The target is an AP2 domain-containing protein from Bacillota.

Target sequence: MGAFIDLTGKTFGRLTVLREAPKNRSATGRSQRMWLCRCSCGNEKVVFGEKLRQGRTLSCGCLHEDIIKTARDQTTHGESRSRLHTVWAGMLKRCRNPRHHQYANYGGRGITVCPEWYSYESFRDWAMSSGYDPEAPRGVCTLDRIDVNGNYEPSNCRWVDMKVQASNRRAPRRNHQ

Starting minibinder sequence: LMAEILELQREVNAYIDGLPPGYDPDDPAFMRQMEIFQKRADGLVRRAERAGDAAAHEVAARTIFRMIDAYDPN

The two are predicted to dock like this:
Amino acid sequence: MGAFIDLTGKTFGRLTVLREAPKNRSATGRSQRMWLCRCSCGNEKVVFGEKLRQGRTLSCGCLHEDIIKTARDQTTHGESRSRLHTVWAGMLKRCRNPRHHQYANYGGRGITVCPEWYSYESFRDWAMSSGYDPEAPRGVCTLDRIDVNGNYEPSNCRWVDMKVQASNRRAPRRNHQ
Amino acid sequence: LMAEILELQREVNAYIDGLPPGYDPDDPAFMRQMEIFQKRADGLVRRAERAGDAAAHEVAARTIFRMIDAYDPN
């Protein structure tokens, strides 16, 4: 028997392997082991095991789209200096640093950041999938909590334009009741 | 997992403590080293979160704050 690695339960990027899938008969190539995966975006994808192990497939396709959207941030400033990285760092500072000038209004009120978002890559993946616009100028496309008393987490955060936000205050906010 | 996070913390603290007075946080060598540390921290945070290990996560979080203070001191 050749080298075989059971991938069930393992995670590759956004994909979690659920089980082995039937071999792909529509391909004219060699039979290879395939694995049914759940992507964090909710989609399912059948992936060749070699591609998973080599890191060549990390999502159902949604991560690739998100990376394309962030490429301009990286070509201008590098990852640790991008506008999105600054948003991420600022969020953590106002929630966790008692000396930060905004701490009293955030961390001092018990507002926290979900554990996943301490990983910048996890935060970036969410931002790219939730409407962050890397082309927007400063003050446009800003991180906002839907419930101002709630924590920073995917279900309580959105991207807003501060000027548009002021003009949109007339719209009903039914999801906050 | 905790041992790996404590090793990262030691490396980060040693690097930052060794910076000369008036270092330039825009210096490319400094930025590259911070990106290397950030990549390690990202992986460790994901592992701690997946394992439900709150103690490991907190050490990683403090290490991340140390890096943020160094490159974005305001």

All structures and outcomes described here are computed predictions rather than measurements, and real binding may differ.

## Round 1: Val45Tyr and His57Tyr

The binder mutations Val45Tyr and His57Tyr together rank far worse than the starting design, which remains the baseline. Val45 lies against target Tyr118 and Ser119, while His57 contacts target Pro115 and Tyr118 and hydrogen-bonds to the Pro115 backbone. The variant has no reliable predicted placement. Two tyrosines may overcrowd this patch, but their effects cannot be separated.

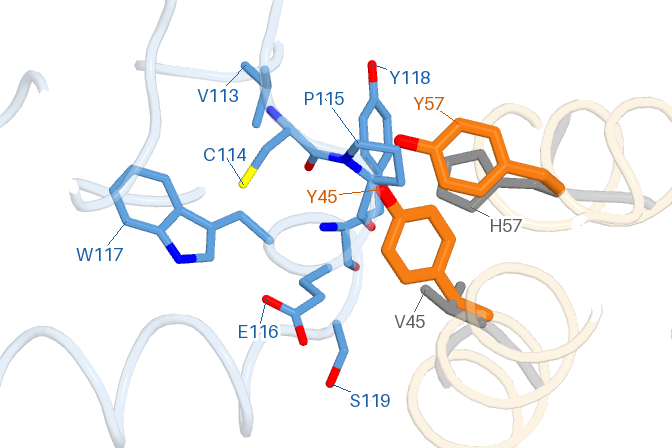
Val45Tyr and His57Tyr are overlaid on the earlier pose near Pro115, Tyr118 and Ser119, with old side chains gray, new ones orange and target residues blue. Throughout, dashed lines are the polar contacts of just the one model drawn; the text follows the consensus of the predictions, so the two can differ.

## Round 2: Arg62Phe

Arg62Phe, in binder helix 3, scores below the baseline. Arg62 has no stable contact with the target, and the variant cannot be placed with confidence, so contacts do not explain the decline.

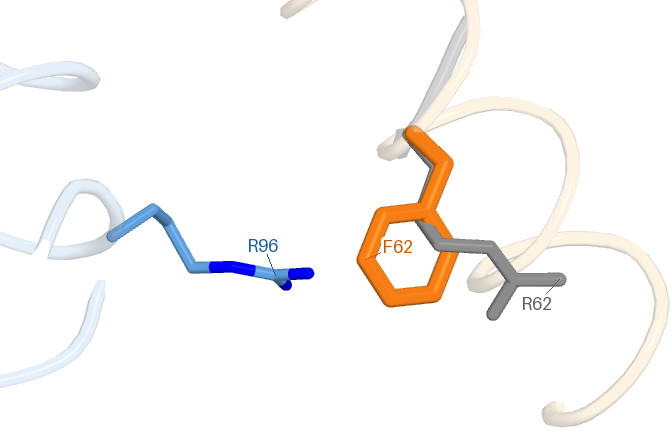
Arg62Phe is overlaid on the earlier pose near target Arg96.

## Round 3: Asp42Arg

With Asp42Arg in binder helix 2, predicted binding is greatly reduced. Asp42 rests against target Ser119 and Glu121 and hydrogen-bonds to the backbone of Tyr120 and Glu121. Arginine removes the like-charge pairing with Glu121, but probably cannot replace a short hydrogen-bond acceptor. The variant's binding geometry is uncertain.

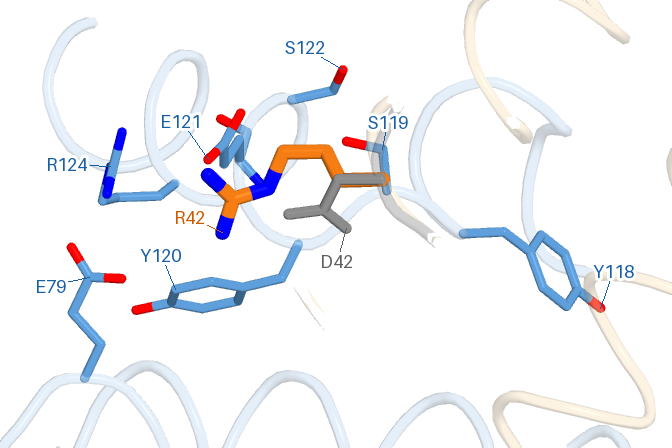
Asp42Arg is overlaid on the earlier pose beside target Ser119, Tyr120 and Glu121.

## Round 4: Ile68Leu and Tyr71Glu

Ile68Leu and Tyr71Glu, both in helix 3, rank far better and form the new baseline. Ile68 contacts target Trp88, Ala89, Leu92 and Lys93, whereas leucine keeps only Ala89 and Leu92. Tyr71 lies against target His85 and makes a backbone hydrogen bond to Arg81, while glutamate only grazes both. Binder Phe65 also gains contact with target Tyr118. The helix may seat more favorably, although neither mutation can be credited alone.

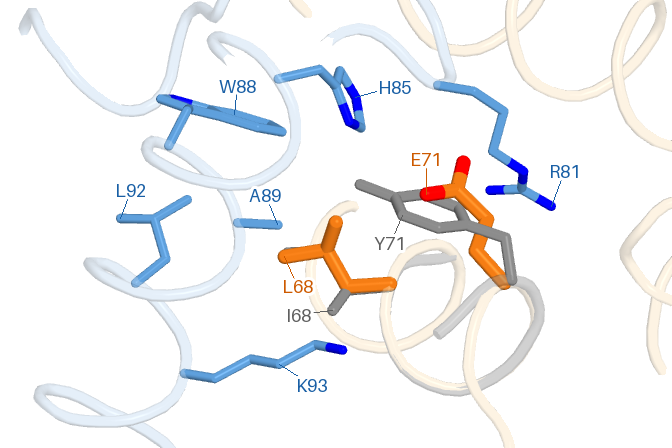
Ile68Leu and Tyr71Glu appear near target Arg81, His85, Ala89 and Leu92, with the old binder overlaid on the new pose.

## Round 5: Asp27Phe

The loop mutation Asp27Phe scores far below the new baseline. Asp27 makes no persistent target contact, and the variant lacks a dependable pose. The contacts offer no explanation, though a large hydrophobic group may suit this loop poorly.

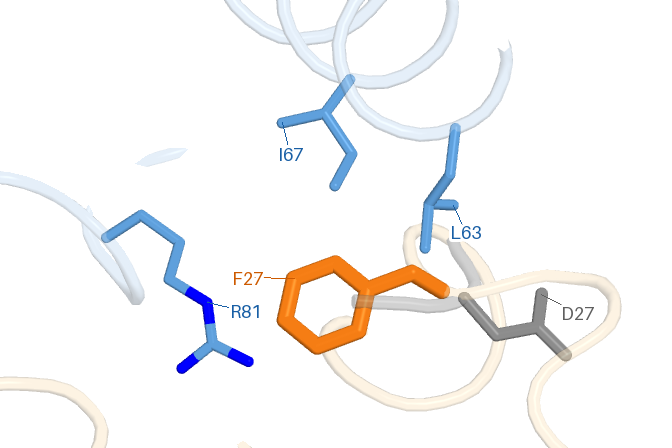
Asp27Phe is overlaid on the earlier pose near target Leu63, Ile67 and Arg81.

## Round 6: Glu49Arg

Predicted affinity is lower with Glu49Arg in helix 2. Glu49 touches target Pro115 and Glu116, close to the latter's negative charge. Arginine forms a salt bridge with Glu116 but loses Pro115, which suggests that the charge pair does not make up for the altered packing.

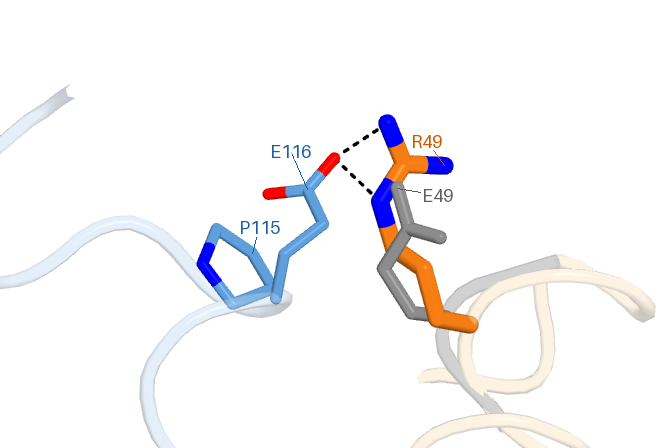
Glu49Arg is shown with target Pro115 and Glu116.

## Round 7: His57Leu and Ile64Leu

Combining His57Leu and Ile64Leu in helix 3 gives a design that ranks far worse. Leucine cannot reproduce the side-chain hydrogen bond from His57 to the target's Pro115 backbone, and it branches differently from Ile64, which sits against target Trp88 and Tyr118. Either change could be responsible, and the variant has no trustworthy placement.

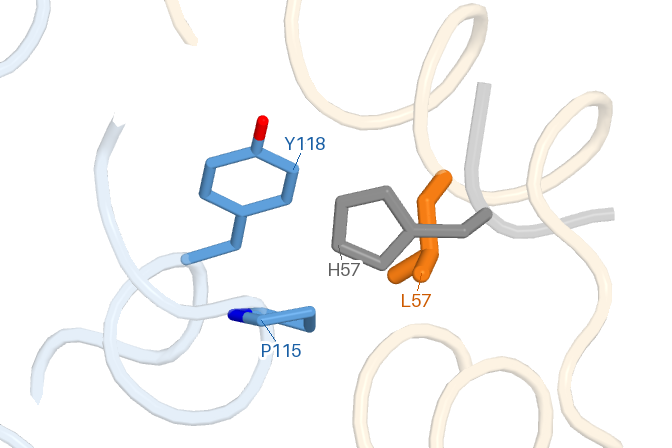
His57Leu is shown with target Pro115 and Tyr118.

## Round 8: Ala61Gly

The Ala61Gly variant is predicted to bind far more weakly than the baseline. The Ala61 methyl group meets target Tyr118, which glycine scarcely reaches, and binder Gln38 also loses contact with target Tyr120. Poorer packing and a more flexible helix 3 are both plausible causes.

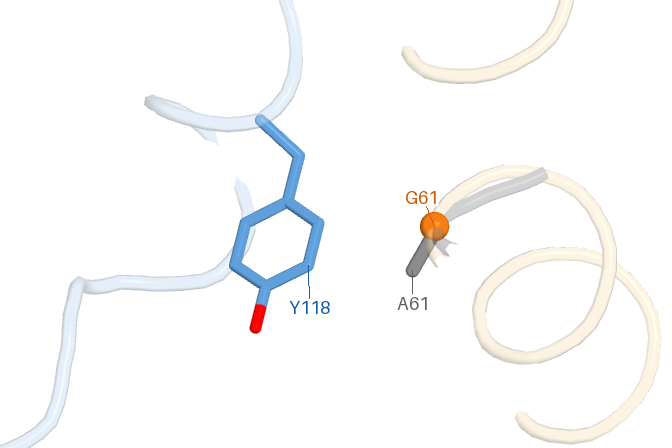
Ala61Gly appears beside target Tyr118, with the old binder overlaid on the new pose.

## Round 9: Met31Tyr

Met31Tyr, in helix 2, ranks far worse. Met31 lies along target Arg81, where a flexible side chain may fit more easily than a rigid ring. The variant's position is too uncertain to assign new contacts.

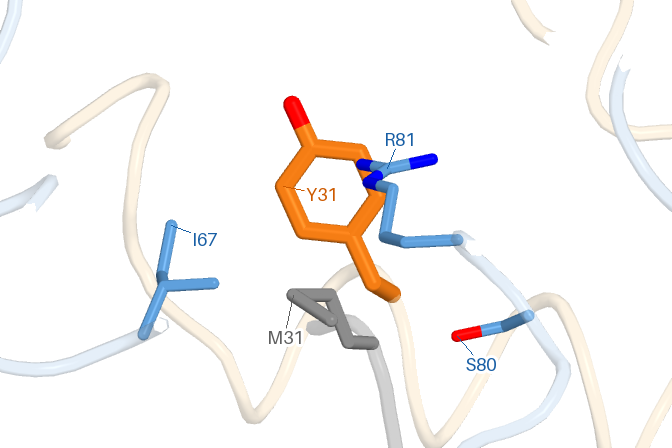
Met31Tyr is overlaid on the earlier pose near target Ile67, Ser80 and Arg81.

## Round 10: Pro25Lys and Ile64Tyr

Predicted binding is sharply reduced by Pro25Lys with Ile64Tyr. In the baseline, loop residue Pro25 makes a backbone hydrogen bond to target Arg81, and Ile64 contacts target Trp88 and Tyr118. No reliable pose emerges for the variant. Lysine may loosen the loop, or tyrosine may crowd the target's aromatic rings.

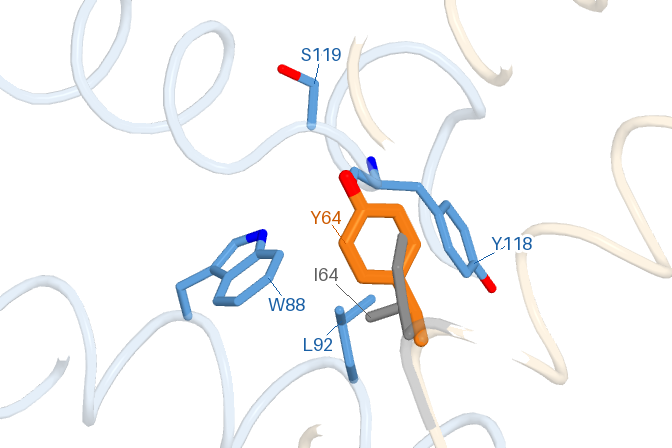
Ile64Tyr is shown with target Trp88, Leu92, Tyr118 and Ser119.

## Round 11: Phe65Met

Phe65Met, in helix 3, scores above the baseline and is carried forward. Methionine retains the contacts with target Leu92 and Arg96 and exchanges Tyr118 for Lys93. Elsewhere, binder Asp69 gains a hydrogen bond to target Asn97, while binder Asp42 and Glu49 lose packing against Tyr120 and Pro115, respectively. A flexible hydrophobic chain may follow this target helix better than a ring does.

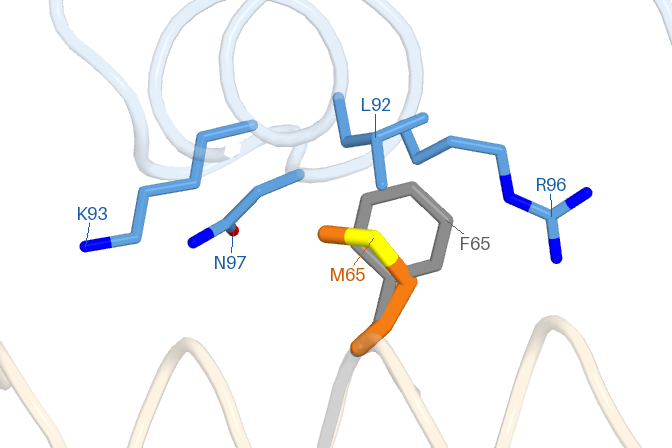
Phe65Met appears with target Leu92, Lys93, Arg96 and Asn97, with the old binder overlaid on the new pose.

## Round 12: Glu71Ile

Predicted affinity is higher with Glu71Ile, which joins the baseline. Glu71 only brushes target Arg81 and His85, and isoleucine retains just a marginal contact with Arg81. The pose shifts, and binder Asp69 loses its hydrogen bond to target Asn97. Direct contacts do not account for the gain, which may reflect how the binder sits overall.

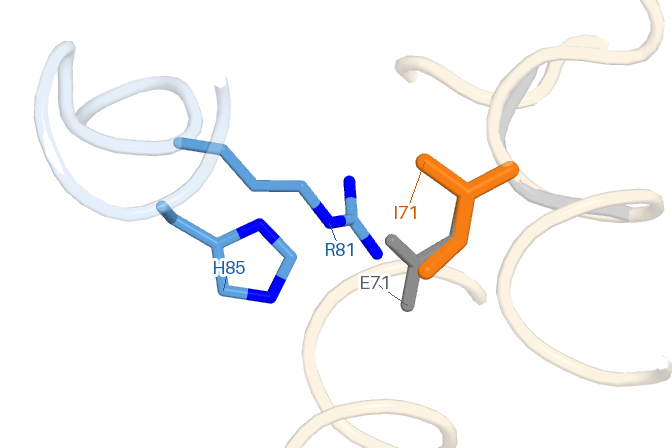
Glu71Ile appears near target Arg81 and His85, with the old binder overlaid on the new pose.

## Round 13: Ile64Asn

Ile64Asn scores far below the updated baseline. Packing against target Trp88 and Tyr118 gives way to a hydrogen bond with the Tyr118 backbone. The binder shifts: its Leu68 gains a backbone hydrogen bond to Lys93, its Asp69 bonds to Asn97, and its Gln38 loses packing against Trp88. The added polar contacts apparently cannot replace hydrophobic cover for the target's aromatic rings.

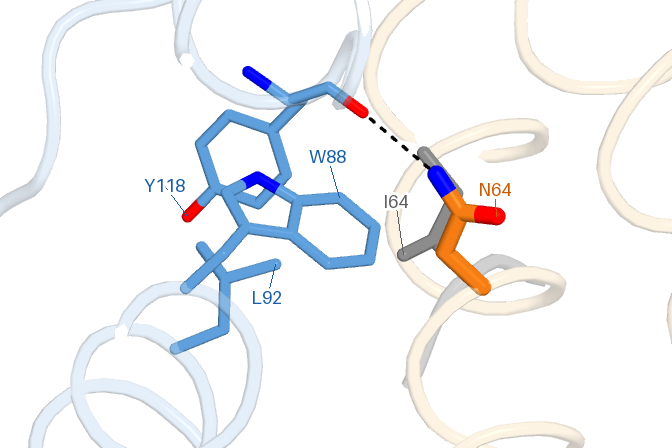
Ile64Asn is shown with target Trp88, Leu92 and Tyr118.

## Round 14: Lys39Asn

Lys39Asn, in helix 2, leaves predicted binding essentially unchanged and is not kept. Neither residue contacts the target consistently. The pose shifts, with binder Arg46 gaining packing against target Ser119 and binder Gln38 losing it against Trp88, changes that seem minor or offsetting.

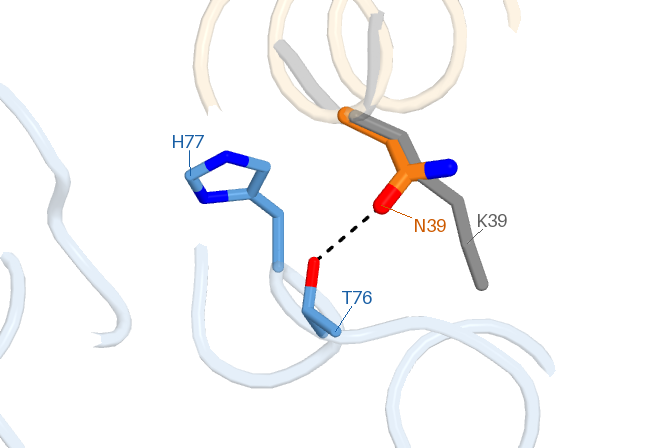
Lys39Asn appears near target Thr76 and His77, with the old binder overlaid on the new pose.

## Round 15: Arg32Lys and Asp42Asn

The helix 2 pair Arg32Lys and Asp42Asn ranks worse than the baseline. Position 32 has no lasting target contact in either form. Asn42 keeps the packing against target Ser119 and Glu121 and the hydrogen bond to the Tyr120 backbone. It also bonds to Glu121, but no longer through that residue's backbone, and binder Gln38 loses contact with target Trp88. The lost backbone bond may outweigh the relief of charge repulsion, although Arg32Lys could contribute.

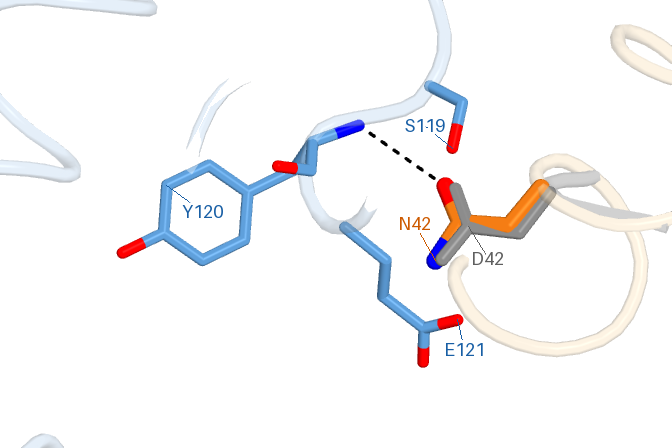
Asp42Asn appears with target Ser119, Tyr120 and Glu121, with the old binder overlaid on the new pose.

## Round 16: Pro28Glu

With Pro28Glu, the binder is predicted to bind more weakly. Neither side chain engages the target steadily, so contacts leave the result unexplained. Proline may help define the start of helix 2.

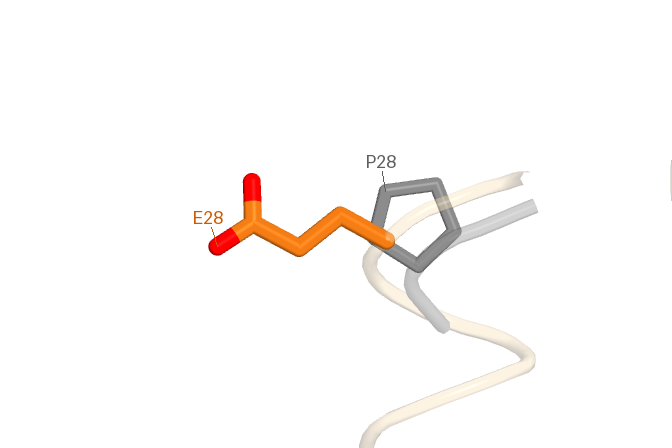
Pro28Glu is shown with no target residue close enough to be drawn.

## Final design and target preferences

The best design is the baseline set in round 12. It carries Phe65Met, Ile68Leu and Tyr71Ile relative to the start, ranks far better than that design, and has a confidently predicted interface.

Final sequence: LMAEILELQREVNAYIDGLPPGYDPDDPAFMRQMEIFQKRADGLVRRAERAGDAAAHEVAARTIMRMLDAIDPN

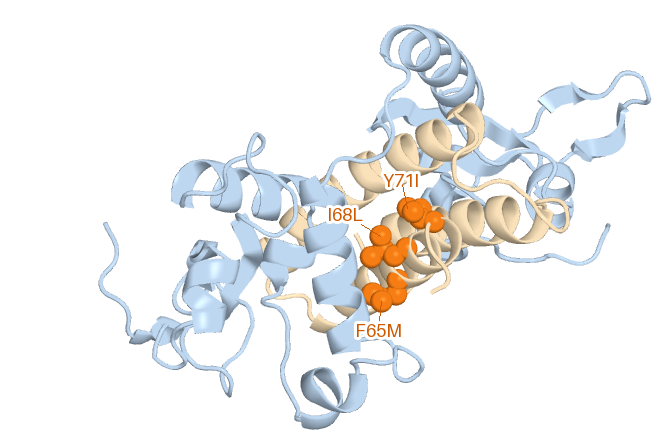
The final complex shows the target in pale blue and the binder in pale orange, with side chains that differ from the start as orange spheres.

The predictions favor a hydrophobic face on binder helix 3 against target Trp88, Leu92 and Tyr118: a small alanine at 61, a branched isoleucine at 64, a flexible methionine at 65 and leucine at 68. At the margin, isoleucine is preferred to glutamate at 71. From helix 2, Val45 adds packing against target Tyr118 and Met31 against Arg81.

Around this core, the favored design hydrogen-bonds to the target backbone through Asp42 and His57. Binder Gln38 bonds to target His85, and binder Arg46, Glu58 and Asp72 form salt bridges with Glu121, Arg96 and Lys93, respectively, although no round tests these side chains.

The predictions disfavor glycine at 61, a polar asparagine at 64, tyrosine at 31, and arginine at 42 or 49 despite the nearby target glutamates. Tyrosine at 45, 57 or 64 and leucine at 57 or 64 also look unfavorable, on the evidence of paired mutations only. Even without steady target contacts, binder Asp27, Pro28 and Arg62 are favored over the replacements tried.